Substitutions in an antibody against 6-carboxy-5,6,7,8-tetrahydropterin synthase

We start with an antibody Fv that sits over a helix of its target, 6-carboxy-5,6,7,8-tetrahydropterin synthase from Rickettsia conorii. Every structure and every effect on binding here comes from computation, with nothing measured at the bench.

The target: MIKCTRRIEFDAGHRIIEHQNKCQFLHGHRYVLEIAIAANKTDKLGMVIDFGLIKDLAKKWIDENFDHSLILHQDDKEMGQQIENCTGQKIYYMQNNPTAENIATHLKNEIFPKLFVSQNFFVTSLKLYETPNCFVEV

The starting design: VH: EVQLVQSGAEVKKPGASVKVSCKASGYTFSLRSYHWVRQAPGQGLEWIGGIYLYFGKIFYRRKFQGRVTMTADTSTSTVYMELSSLRSEDTAVYYCARGAPSLFGFAYWGQGTLVTVSS VL: DVQVTQSPSSLSASVGDRVTITCRSSESSSDGNGRNYLSWYLHKPGKAPQLLIYEASSRASGVPDRFSGSGSGTDFTLTISSLQPEDFATYYCQQSRRRQYTFGQGTKVEIK

The two are predicted to dock like this:
Amino acid sequence: MIKCTRRIEFDAGHRIIEHQNKCQFLHGHRYVLEIAIAANKTDKLGMVIDFGLIKDLAKKWIDENFDHSLILHQDDKEMGQQIENCTGQKIYYMQNNPTAENIATHLKNEIFPKLFVSQNFFVTSLKLYETPNCFVEV
Amino acid sequence: EVQLVQSGAEVKKPGASVKVSCKASGYTFSLRSYHWVRQAPGQGLEWIGGIYLYFGKIFYRRKFQGRVTMTADTSTSTVYMELSSLRSEDTAVYYCARGAPSLFGFAYWGQGTLVTVSS
Amino acid sequence: DVQVTQSPSSLSASVGDRVTITCRSSESSSDGNGRNYLSWYLHKPGKAPQLLIYEASSRASGVPDRFSGSGSGTDFTLTISSLQPEDFATYYCQQSRRRQYTFGQGTKVEIK
Repeated sequence: MIKCTRRIEFDAGHRIIEHQNKCQFLHGHRYVLEIAIAANKTDKLGMVIDFGLIKDLAKKWIDENFDHSLILHQDDKEMGQQIENCTGQKIYYMQNNPTAENIATHLKNEIFPKLFVSQNFFVTSLKLYETPNCFVEV
Repeated sequence: EVQLVQSGAEVKKPGASVKVSCKASGYTFSLRSYHWVRQAPGQGLEWIGGIYLYFGKIFYRRKFQGRVTMTADTSTSTVYMELSSLRSEDTAVYYCARGAPSLFGFAYWGQGTLVTVSS
Repeated sequence: DVQVTQSPSSLSASVGDRVTITCRSSESSSDGNGRNYLSWYLHKPGKAPQLLIYEASSRASGVPDRFSGSGSGTDFTLTISSLQPEDFATYYCQQSRRRQYTFGQGTKVEIK
């Protein structure tokens, strides 16, 4: 079994909605996403699946949905509309607060399975960095 | 619990100004947007403009640009709309409105303020 | 500016009737992710407007199941499956995409 890691970078803003007592500020990160992938047996030519295809599929989705966007909780729509109206920035809404843990979990469990449904490989883990030295792994 | 309580009815002459207040209760006044909507007799609802407190931005419908001013006082959790150079066609019920965090749309409305412009 | 047109402008109906109101915007009220910036309100004289439907199809809290919304892009529909006595009112759609908060002209639902 051959294993590969693919690295994708994107810039996105986010904020965390909390219990009613907290002031919540928008802020951004340069995220680094590392996708660990394993492929089963090689094909009849002894070739593993094209790992370039994996990066292309994931990068396309990231470029269309996360890159240069604001990632918000789906219950944060009033703030999202203010931002969209004031700046024109694209908003991505997700079911949970957009922590690094939840963003990585969302990608691994909800997005990438659908993107890769017809492929002969599987995602073993994701690492998501908010800073060069701080990441979550799921 | 969100409540929007508006100032009372007003009678004005043409050419005067009116300032309507809308006091918001509940949490997070400074994180919200507040909007003004009017309904003239026999007419539909008409959006006038909105104030986005988090960003400190104000947007007016073009029709009202130059005659309307929206302000806020965070110490009293109150938003204001002032309409100047009043005409008889400005006779309407004026509503303040606000969204809820989890939806697009005006979930909360003030009781309305009747402004009558007559000579 | 985005123009929003409702049809019909008025209708007469009886209790128990199915009522359908359409709303058409001059520009798409949907974003590139399929999110619909279209709301429906109920308005009775002497009362504040009441939000019924947001995002084209989601019922606001406390709104009965007989109210449903559908549509995307430029064309939207409000349906009342079985009209009740309290439903005689004027209904407004509102598009709110790109800070263009435009109400339709309203649809008055009257008792036959």

Numbering is sequential along each chain. Antibody residues are marked heavy or light, and the rest are the target's. The helix presents the stretch from Lys77 to Cys86. At one end, light Glu55 pairs with Lys77 and heavy Arg32 with Glu78. Farther along, the aromatic rings of CDR-H2 cover Met79, Gln82 and Cys86.

Candidate 1. We begin with light R35N/R99I. Light Arg35 rests on Tyr93, and light Arg99 lies against Asn85 and hydrogen-bonds to it. As a result of the pair, predicted affinity increases slightly, and this becomes the current lead. Both new side chains only graze those partners, while light Asn33 settles onto Tyr92. The contacts do not readily explain the gain, and we cannot assign it to either substitution.

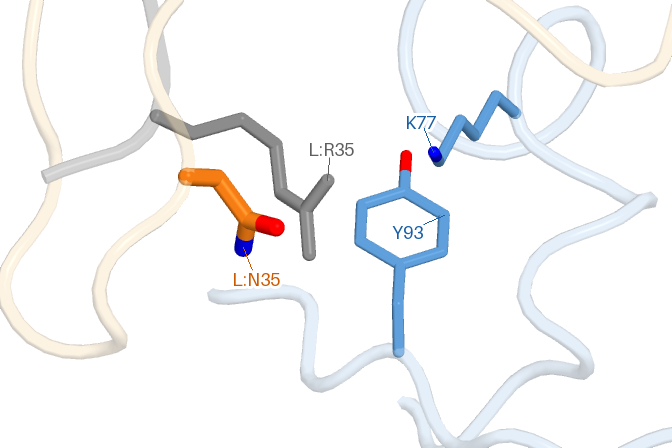
Light R35N near target Lys77 and Tyr93, with the old side chain gray, the new one orange and target residues blue. Only one of the repeated predictions is pictured each time, with dashes for its possible hydrogen bonds; the discussion ignores those that don't recur across predictions.

Candidate 2. Next is heavy Y54R/F106W. Heavy Tyr54 touches Met79, while heavy Phe106 has no lasting contact with the target. Bearing these substitutions, the antibody is predicted to bind less strongly. Neither new residue engages the target, the antibody shifts, and heavy Arg32 loses its salt bridge to Glu78. Uncovering the methionine may be responsible, but so may the bulkier tryptophan.

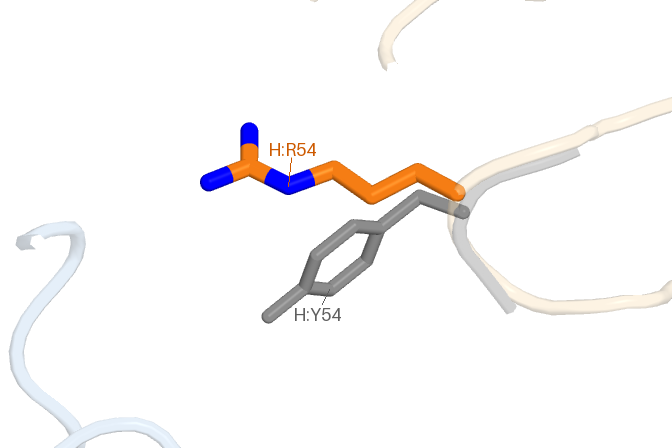
Heavy Y54R, with the earlier antibody superimposed on the new pose and no target residue near enough to draw.

Candidate 3. Light N33L replaces the asparagine lying against Tyr92. Its computed consequence for complex formation is essentially nil, so we keep the current lead. The leucine meets Asn65 and Lys90 instead, and light Tyr37 hydrogen-bonds to Glu84. This looks like an even trade of contacts.

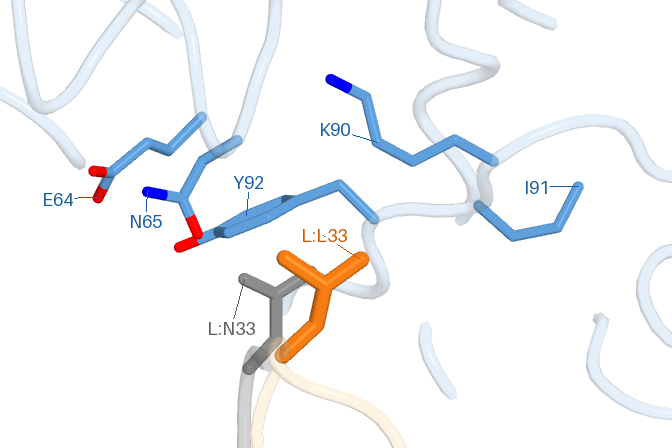
Light N33L among target Glu64, Asn65, Lys90, Ile91 and Tyr92.

Candidate 4. Heavy L31E/light N33F changes a leucine touching Cys23 along with that same asparagine by Tyr92. Now, when it comes to this pair, modelled binding stays about where it was, and neither change is kept. The glutamate makes only glancing contacts, while the phenylalanine spreads over Asn65, Lys90 and Ile91. Losses elsewhere, such as heavy Phe55 leaving Cys86, may offset what the ring adds.

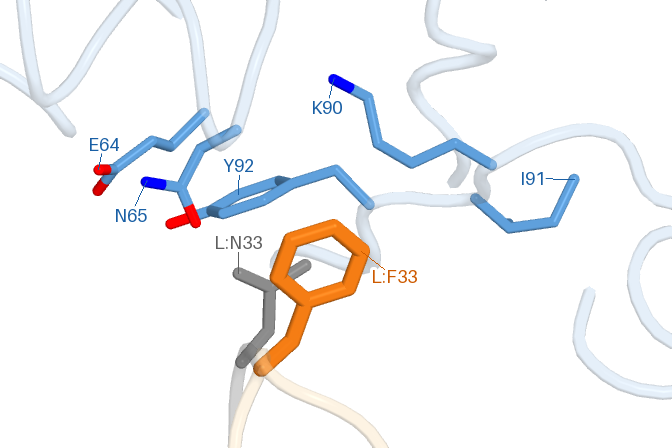
Light N33F beside target Glu64, Asn65, Lys90, Ile91 and Tyr92.

Candidate 5. Light E55Y puts a tyrosine where a glutamate lies along Lys77 and forms a salt bridge with it. Predicted affinity for this variant goes down sharply. The antibody can no longer be placed reliably on the target, so we have no new contacts to read. A large neutral ring presumably cannot stand in for a carboxylate beside the lysine.

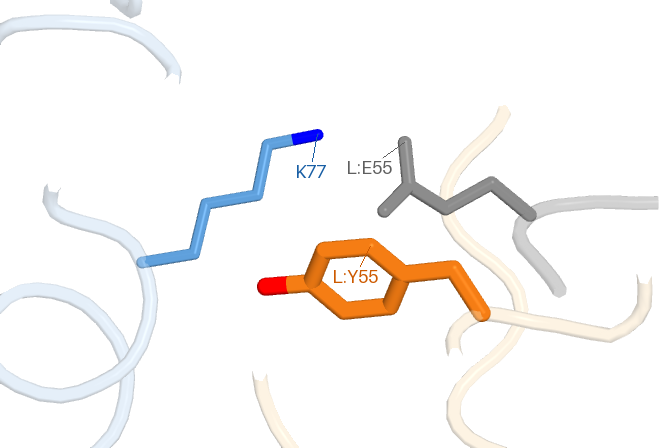
Light E55Y with target Lys77.

Candidate 6. Here we examine heavy L31E alone, again replacing the leucine on Cys23. Predicted binding is slightly enhanced, and this becomes the current lead. The glutamate merely brushes Asn21, Glu78 and Gln82, so no firm new contact explains the gain. Looking back at candidate 4, we can infer that light N33F may have cancelled a small benefit.

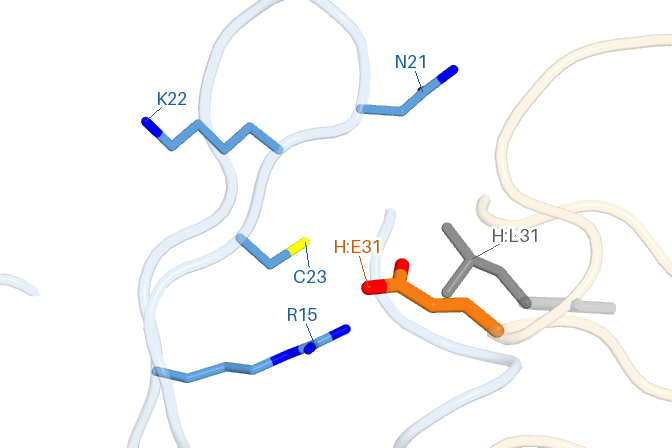
Heavy L31E near target Arg15, Asn21, Lys22 and Cys23.

Candidate 7. Heavy F59R exchanges the ring covering Asn85 and Cys86 for a long, charged side chain. As a result, computed affinity decreases. The arginine hydrogen-bonds to Asn85 but leaves Cys86. Meanwhile heavy Tyr52 loses its own bond to Asn85, and heavy Arg32 its salt bridge to Glu78. The end of the helix seems to prefer a nonpolar cover.

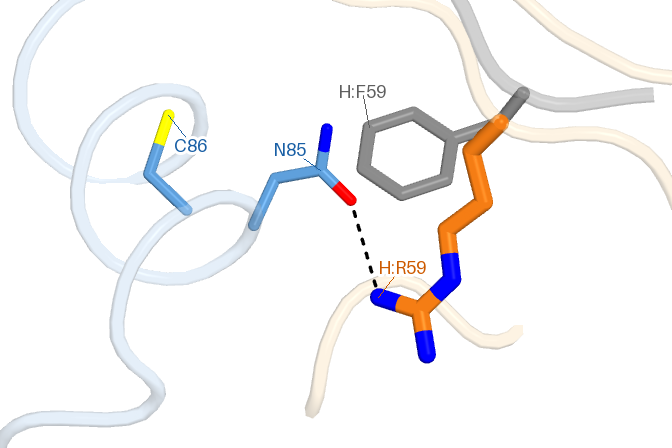
Heavy F59R beside target Asn85 and Cys86.

Candidate 8. Heavy F104Y adds a hydroxyl to the CDR-H3 ring nestled among Lys77, Gln81 and Tyr93. Bearing this substitution, the antibody is expected to bind far less strongly. Yet the tyrosine keeps those neighbors and even hydrogen-bonds to Tyr93. Elsewhere, heavy Phe55 loses a backbone bond to Gln82, and heavy Phe59 leaves Asn85. Perhaps fitting a polar group into this space costs more than its hydrogen bond repays.

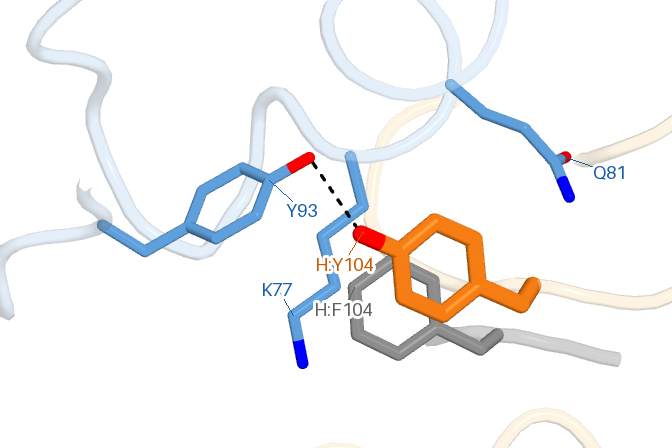
Heavy F104Y among target Lys77, Gln81 and Tyr93.

Candidate 9. Also in CDR-H3, heavy P101K replaces a proline whose backbone bonds to that of Asp76 and Lys77. For complex formation, the predicted consequence is no real difference, and the proline stays. The lysine reaches out to hydrogen-bond with Asn21, while its backbone pairs with Lys77 and Glu78. This position probably works mainly through its main chain, which would explain the tolerance.

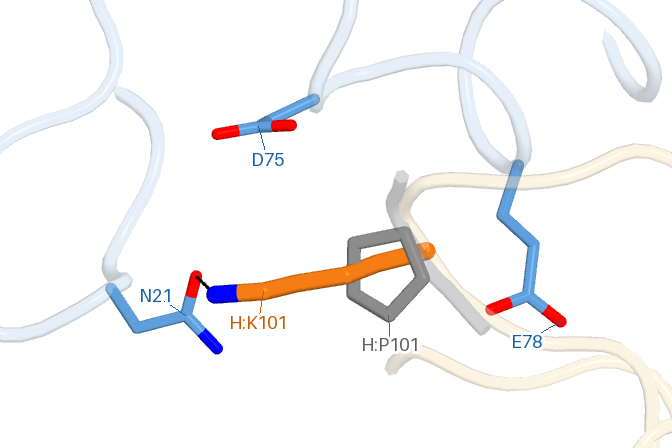
Heavy P101K with target Asn21, Asp75 and Glu78.

Candidate 10. Heavy K57F replaces a CDR-H2 lysine that leans on Cys86. When it comes to this substitution, predicted binding gets better, and we carry it forward in the current lead. The phenylalanine covers both Gln82 and Cys86, and nearby heavy Phe55 picks up Leu26. A ring likely suits this partly nonpolar patch better than a flexible, charged chain, enough to outweigh the hydrogen bonds lost from heavy Tyr52 to Asn85 and from heavy Phe55 to Gln82.

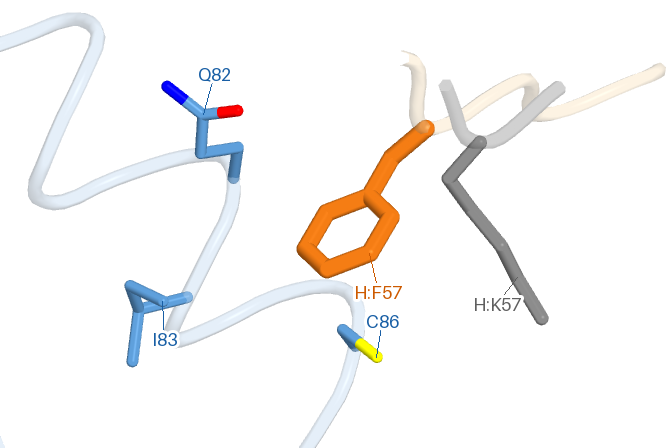
Heavy K57F beside target Gln82, Ile83 and Cys86.

Candidate 11. Heavy S33Y/light E55A alters a serine that hydrogen-bonds to Glu78 and the glutamate paired with Lys77. Predicted affinity for the double variant goes down steeply. No dependable arrangement of the complex emerges. Removing the salt bridge is a plausible cause, as in candidate 5, but the tyrosine could also crowd Glu78, and we cannot separate the two.

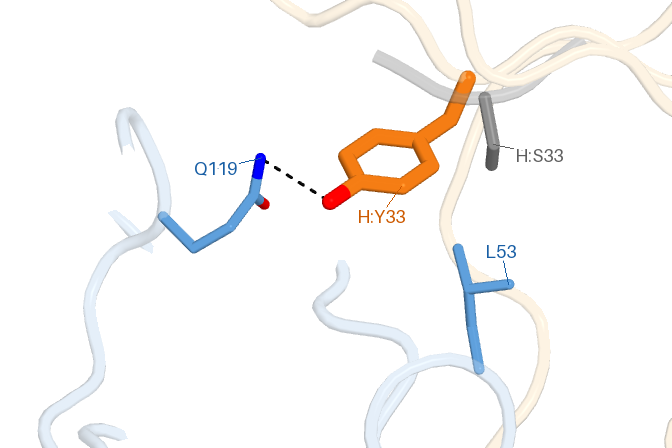
Heavy S33Y, with the earlier antibody superimposed on the new pose and target Leu53 and Gln119 drawn.

Candidate 12. Here we examine heavy E31H, where the current lead's glutamate only skims Arg15 and Glu78. Modelled binding is practically unaffected, so the glutamate remains. The histidine rests on Cys23, much as the original leucine did. Apparently neither that contact nor a negative charge is decisive at this position.

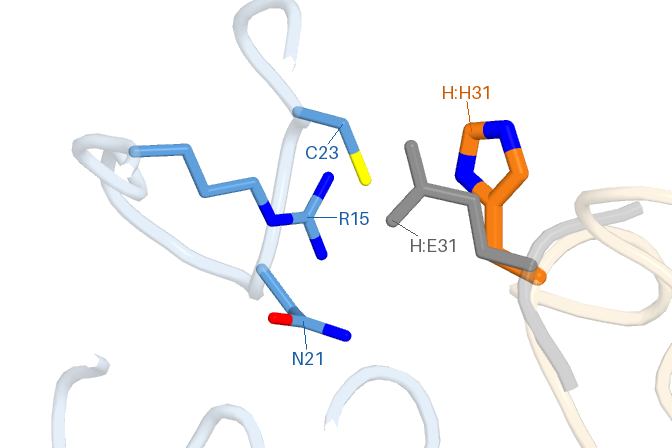
Heavy E31H near target Arg15, Asn21 and Cys23.

Candidate 13. Light N33L returns, now in a background where the asparagine hydrogen-bonds to Asn65 as well as touching Tyr92. With this change, predicted affinity holds, and so does the current lead. The leucine again lies against Asn65 and Lys90. Nonpolar contact here seems worth about as much as the polar arrangement it displaces.

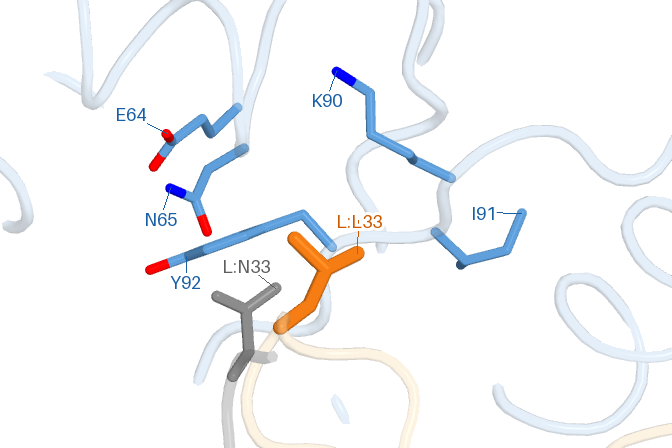
Light N33L with target Glu64, Asn65, Lys90, Ile91 and Tyr92.

Candidate 14. Heavy Y52Q replaces the CDR-H2 tyrosine that lies across Glu78, Gln81 and Gln82. Bearing glutamine here, the antibody is predicted to bind much less strongly. The new side chain retains only Gln82, and heavy Ser33 loses its side-chain bond to Glu78. The tyrosine seems to span neighboring turns of the helix in a way glutamine cannot.

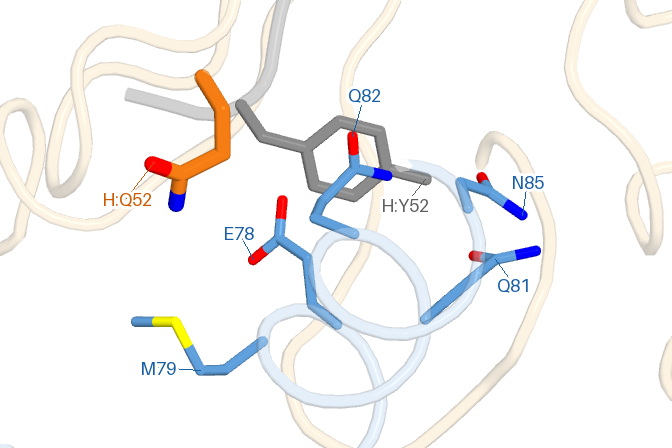
Heavy Y52Q among target Glu78, Met79, Gln81, Gln82 and Asn85.

Candidate 15. Heavy Y52F takes just the hydroxyl from that tyrosine over Glu78, Gln81 and Gln82. The computed consequence for complex formation is a large loss. The antibody moves, the ring keeps only Glu78, and the salt bridge from heavy Arg32 breaks. So the hydroxyl appears to matter, although it has no steady hydrogen bond to the target in the current lead, and the contacts do not tell us why.

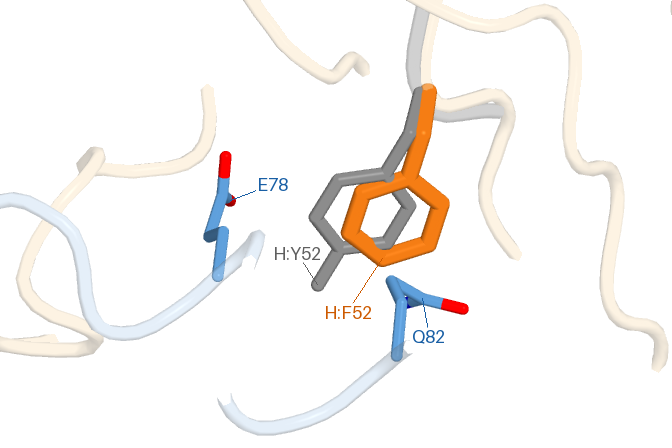
Heavy Y52F near target Glu78 and Gln82, with the earlier antibody superimposed on the new pose.

Candidate 16. Heavy Y52L puts a branched, nonpolar side chain in place of the tyrosine spanning those same residues. Now, with leucine, predicted binding gets worse. It touches only Gln82, and the side chains of heavy Arg32 and heavy Ser33 both lose their bonds to Glu78. The penalty is smaller than with phenylalanine, so resemblance to tyrosine is a poor guide. All three replacements disturb the bonding around Glu78, which suggests that tyrosine helps hold its neighbors in place.

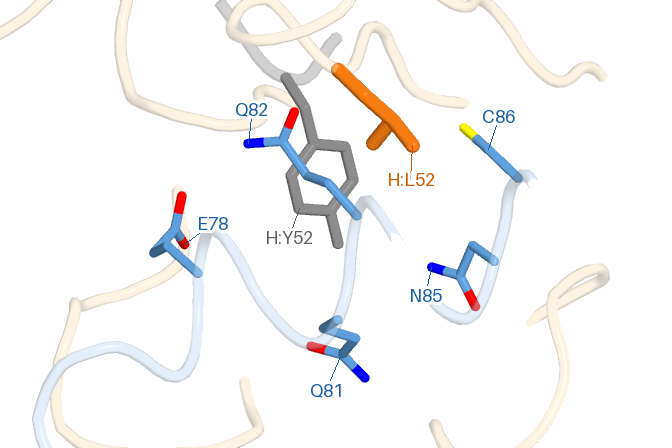
Heavy Y52L with target Glu78, Gln81, Gln82, Asn85 and Cys86.

Candidate 17. Heavy S33G removes the side chain of a serine that bonds to Glu78 through both backbone and hydroxyl. Predicted affinity for this variant probably goes down, and it is not kept. Glycine preserves only the backbone bond. If the drop is real, the missing side-chain bond or a looser loop could account for it.

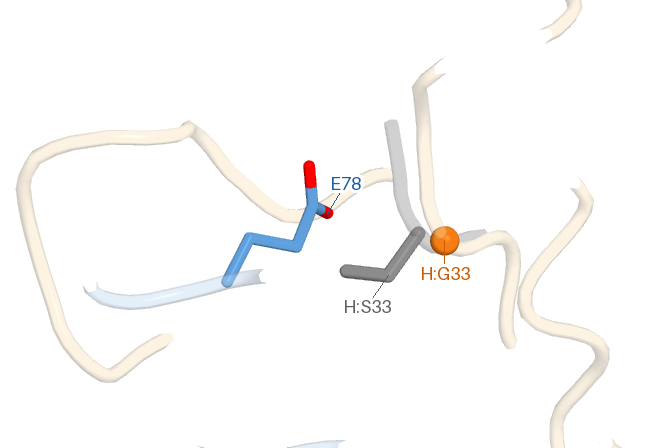
Heavy S33G beside target Glu78.

Candidate 18. Here we examine heavy S33N, at the same serine bonded to Glu78. Computed binding is essentially unaffected, and the serine stays. Asparagine keeps the backbone bond, lies against Glu78 and hydrogen-bonds to that residue's main chain. Taken with glycine, this suggests that a small polar side chain can serve here in more than one way.

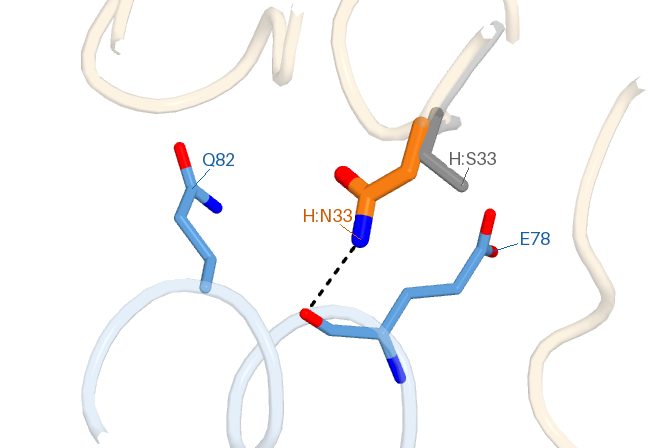
Heavy S33N near target Glu78 and Gln82.

The best design overall is candidate 10, carrying heavy L31E/K57F and light R35N/R99I. It is predicted to bind far better than the starting design, with moderate confidence in the modelled interface.

Its sequence: VH: EVQLVQSGAEVKKPGASVKVSCKASGYTFSERSYHWVRQAPGQGLEWIGGIYLYFGFIFYRRKFQGRVTMTADTSTSTVYMELSSLRSEDTAVYYCARGAPSLFGFAYWGQGTLVTVSS VL: DVQVTQSPSSLSASVGDRVTITCRSSESSSDGNGNNYLSWYLHKPGKAPQLLIYEASSRASGVPDRFSGSGSGTDFTLTISSLQPEDFATYYCQQSRRIQYTFGQGTKVEIK

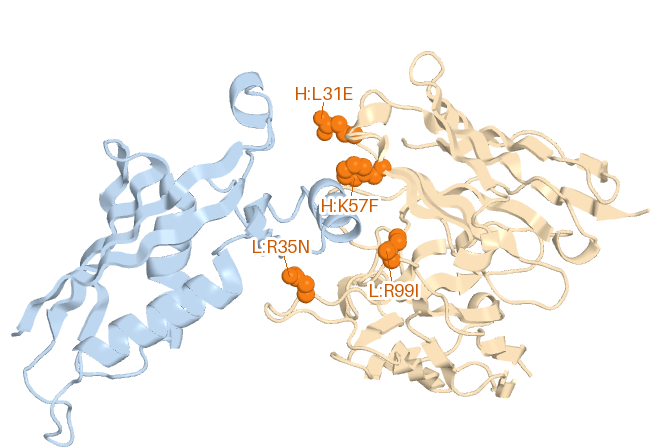
The whole final complex, with the target pale blue, the antibody pale orange and side chains that differ from the start as orange spheres.

So what does this target want from a binder? At one end of the helix, the predictions favor complementary charges: light Glu55 for Lys77 and heavy Arg32 for Glu78, supported by a small hydrogen-bonding residue, serine or asparagine, at heavy 33. Along the rest they favor aromatic cover, with heavy Tyr54 and heavy Phe55 over Met79, and phenylalanines at heavy 57 and heavy 59 around Cys86. The exact ring matters, with tyrosine preferred at heavy 52 and phenylalanine at heavy 104. There is more freedom at heavy 31, at light 33, and at heavy 101, where the backbone pairing survives a change of side chain.

The predictions argue against giving up the acidic partner of Lys77, placing long positive side chains by Cys86, and treating tyrosine and phenylalanine as interchangeable. They also favor judging a substitution by its effect on the whole interface, since a new hydrogen bond can come with lost contacts elsewhere along the helix.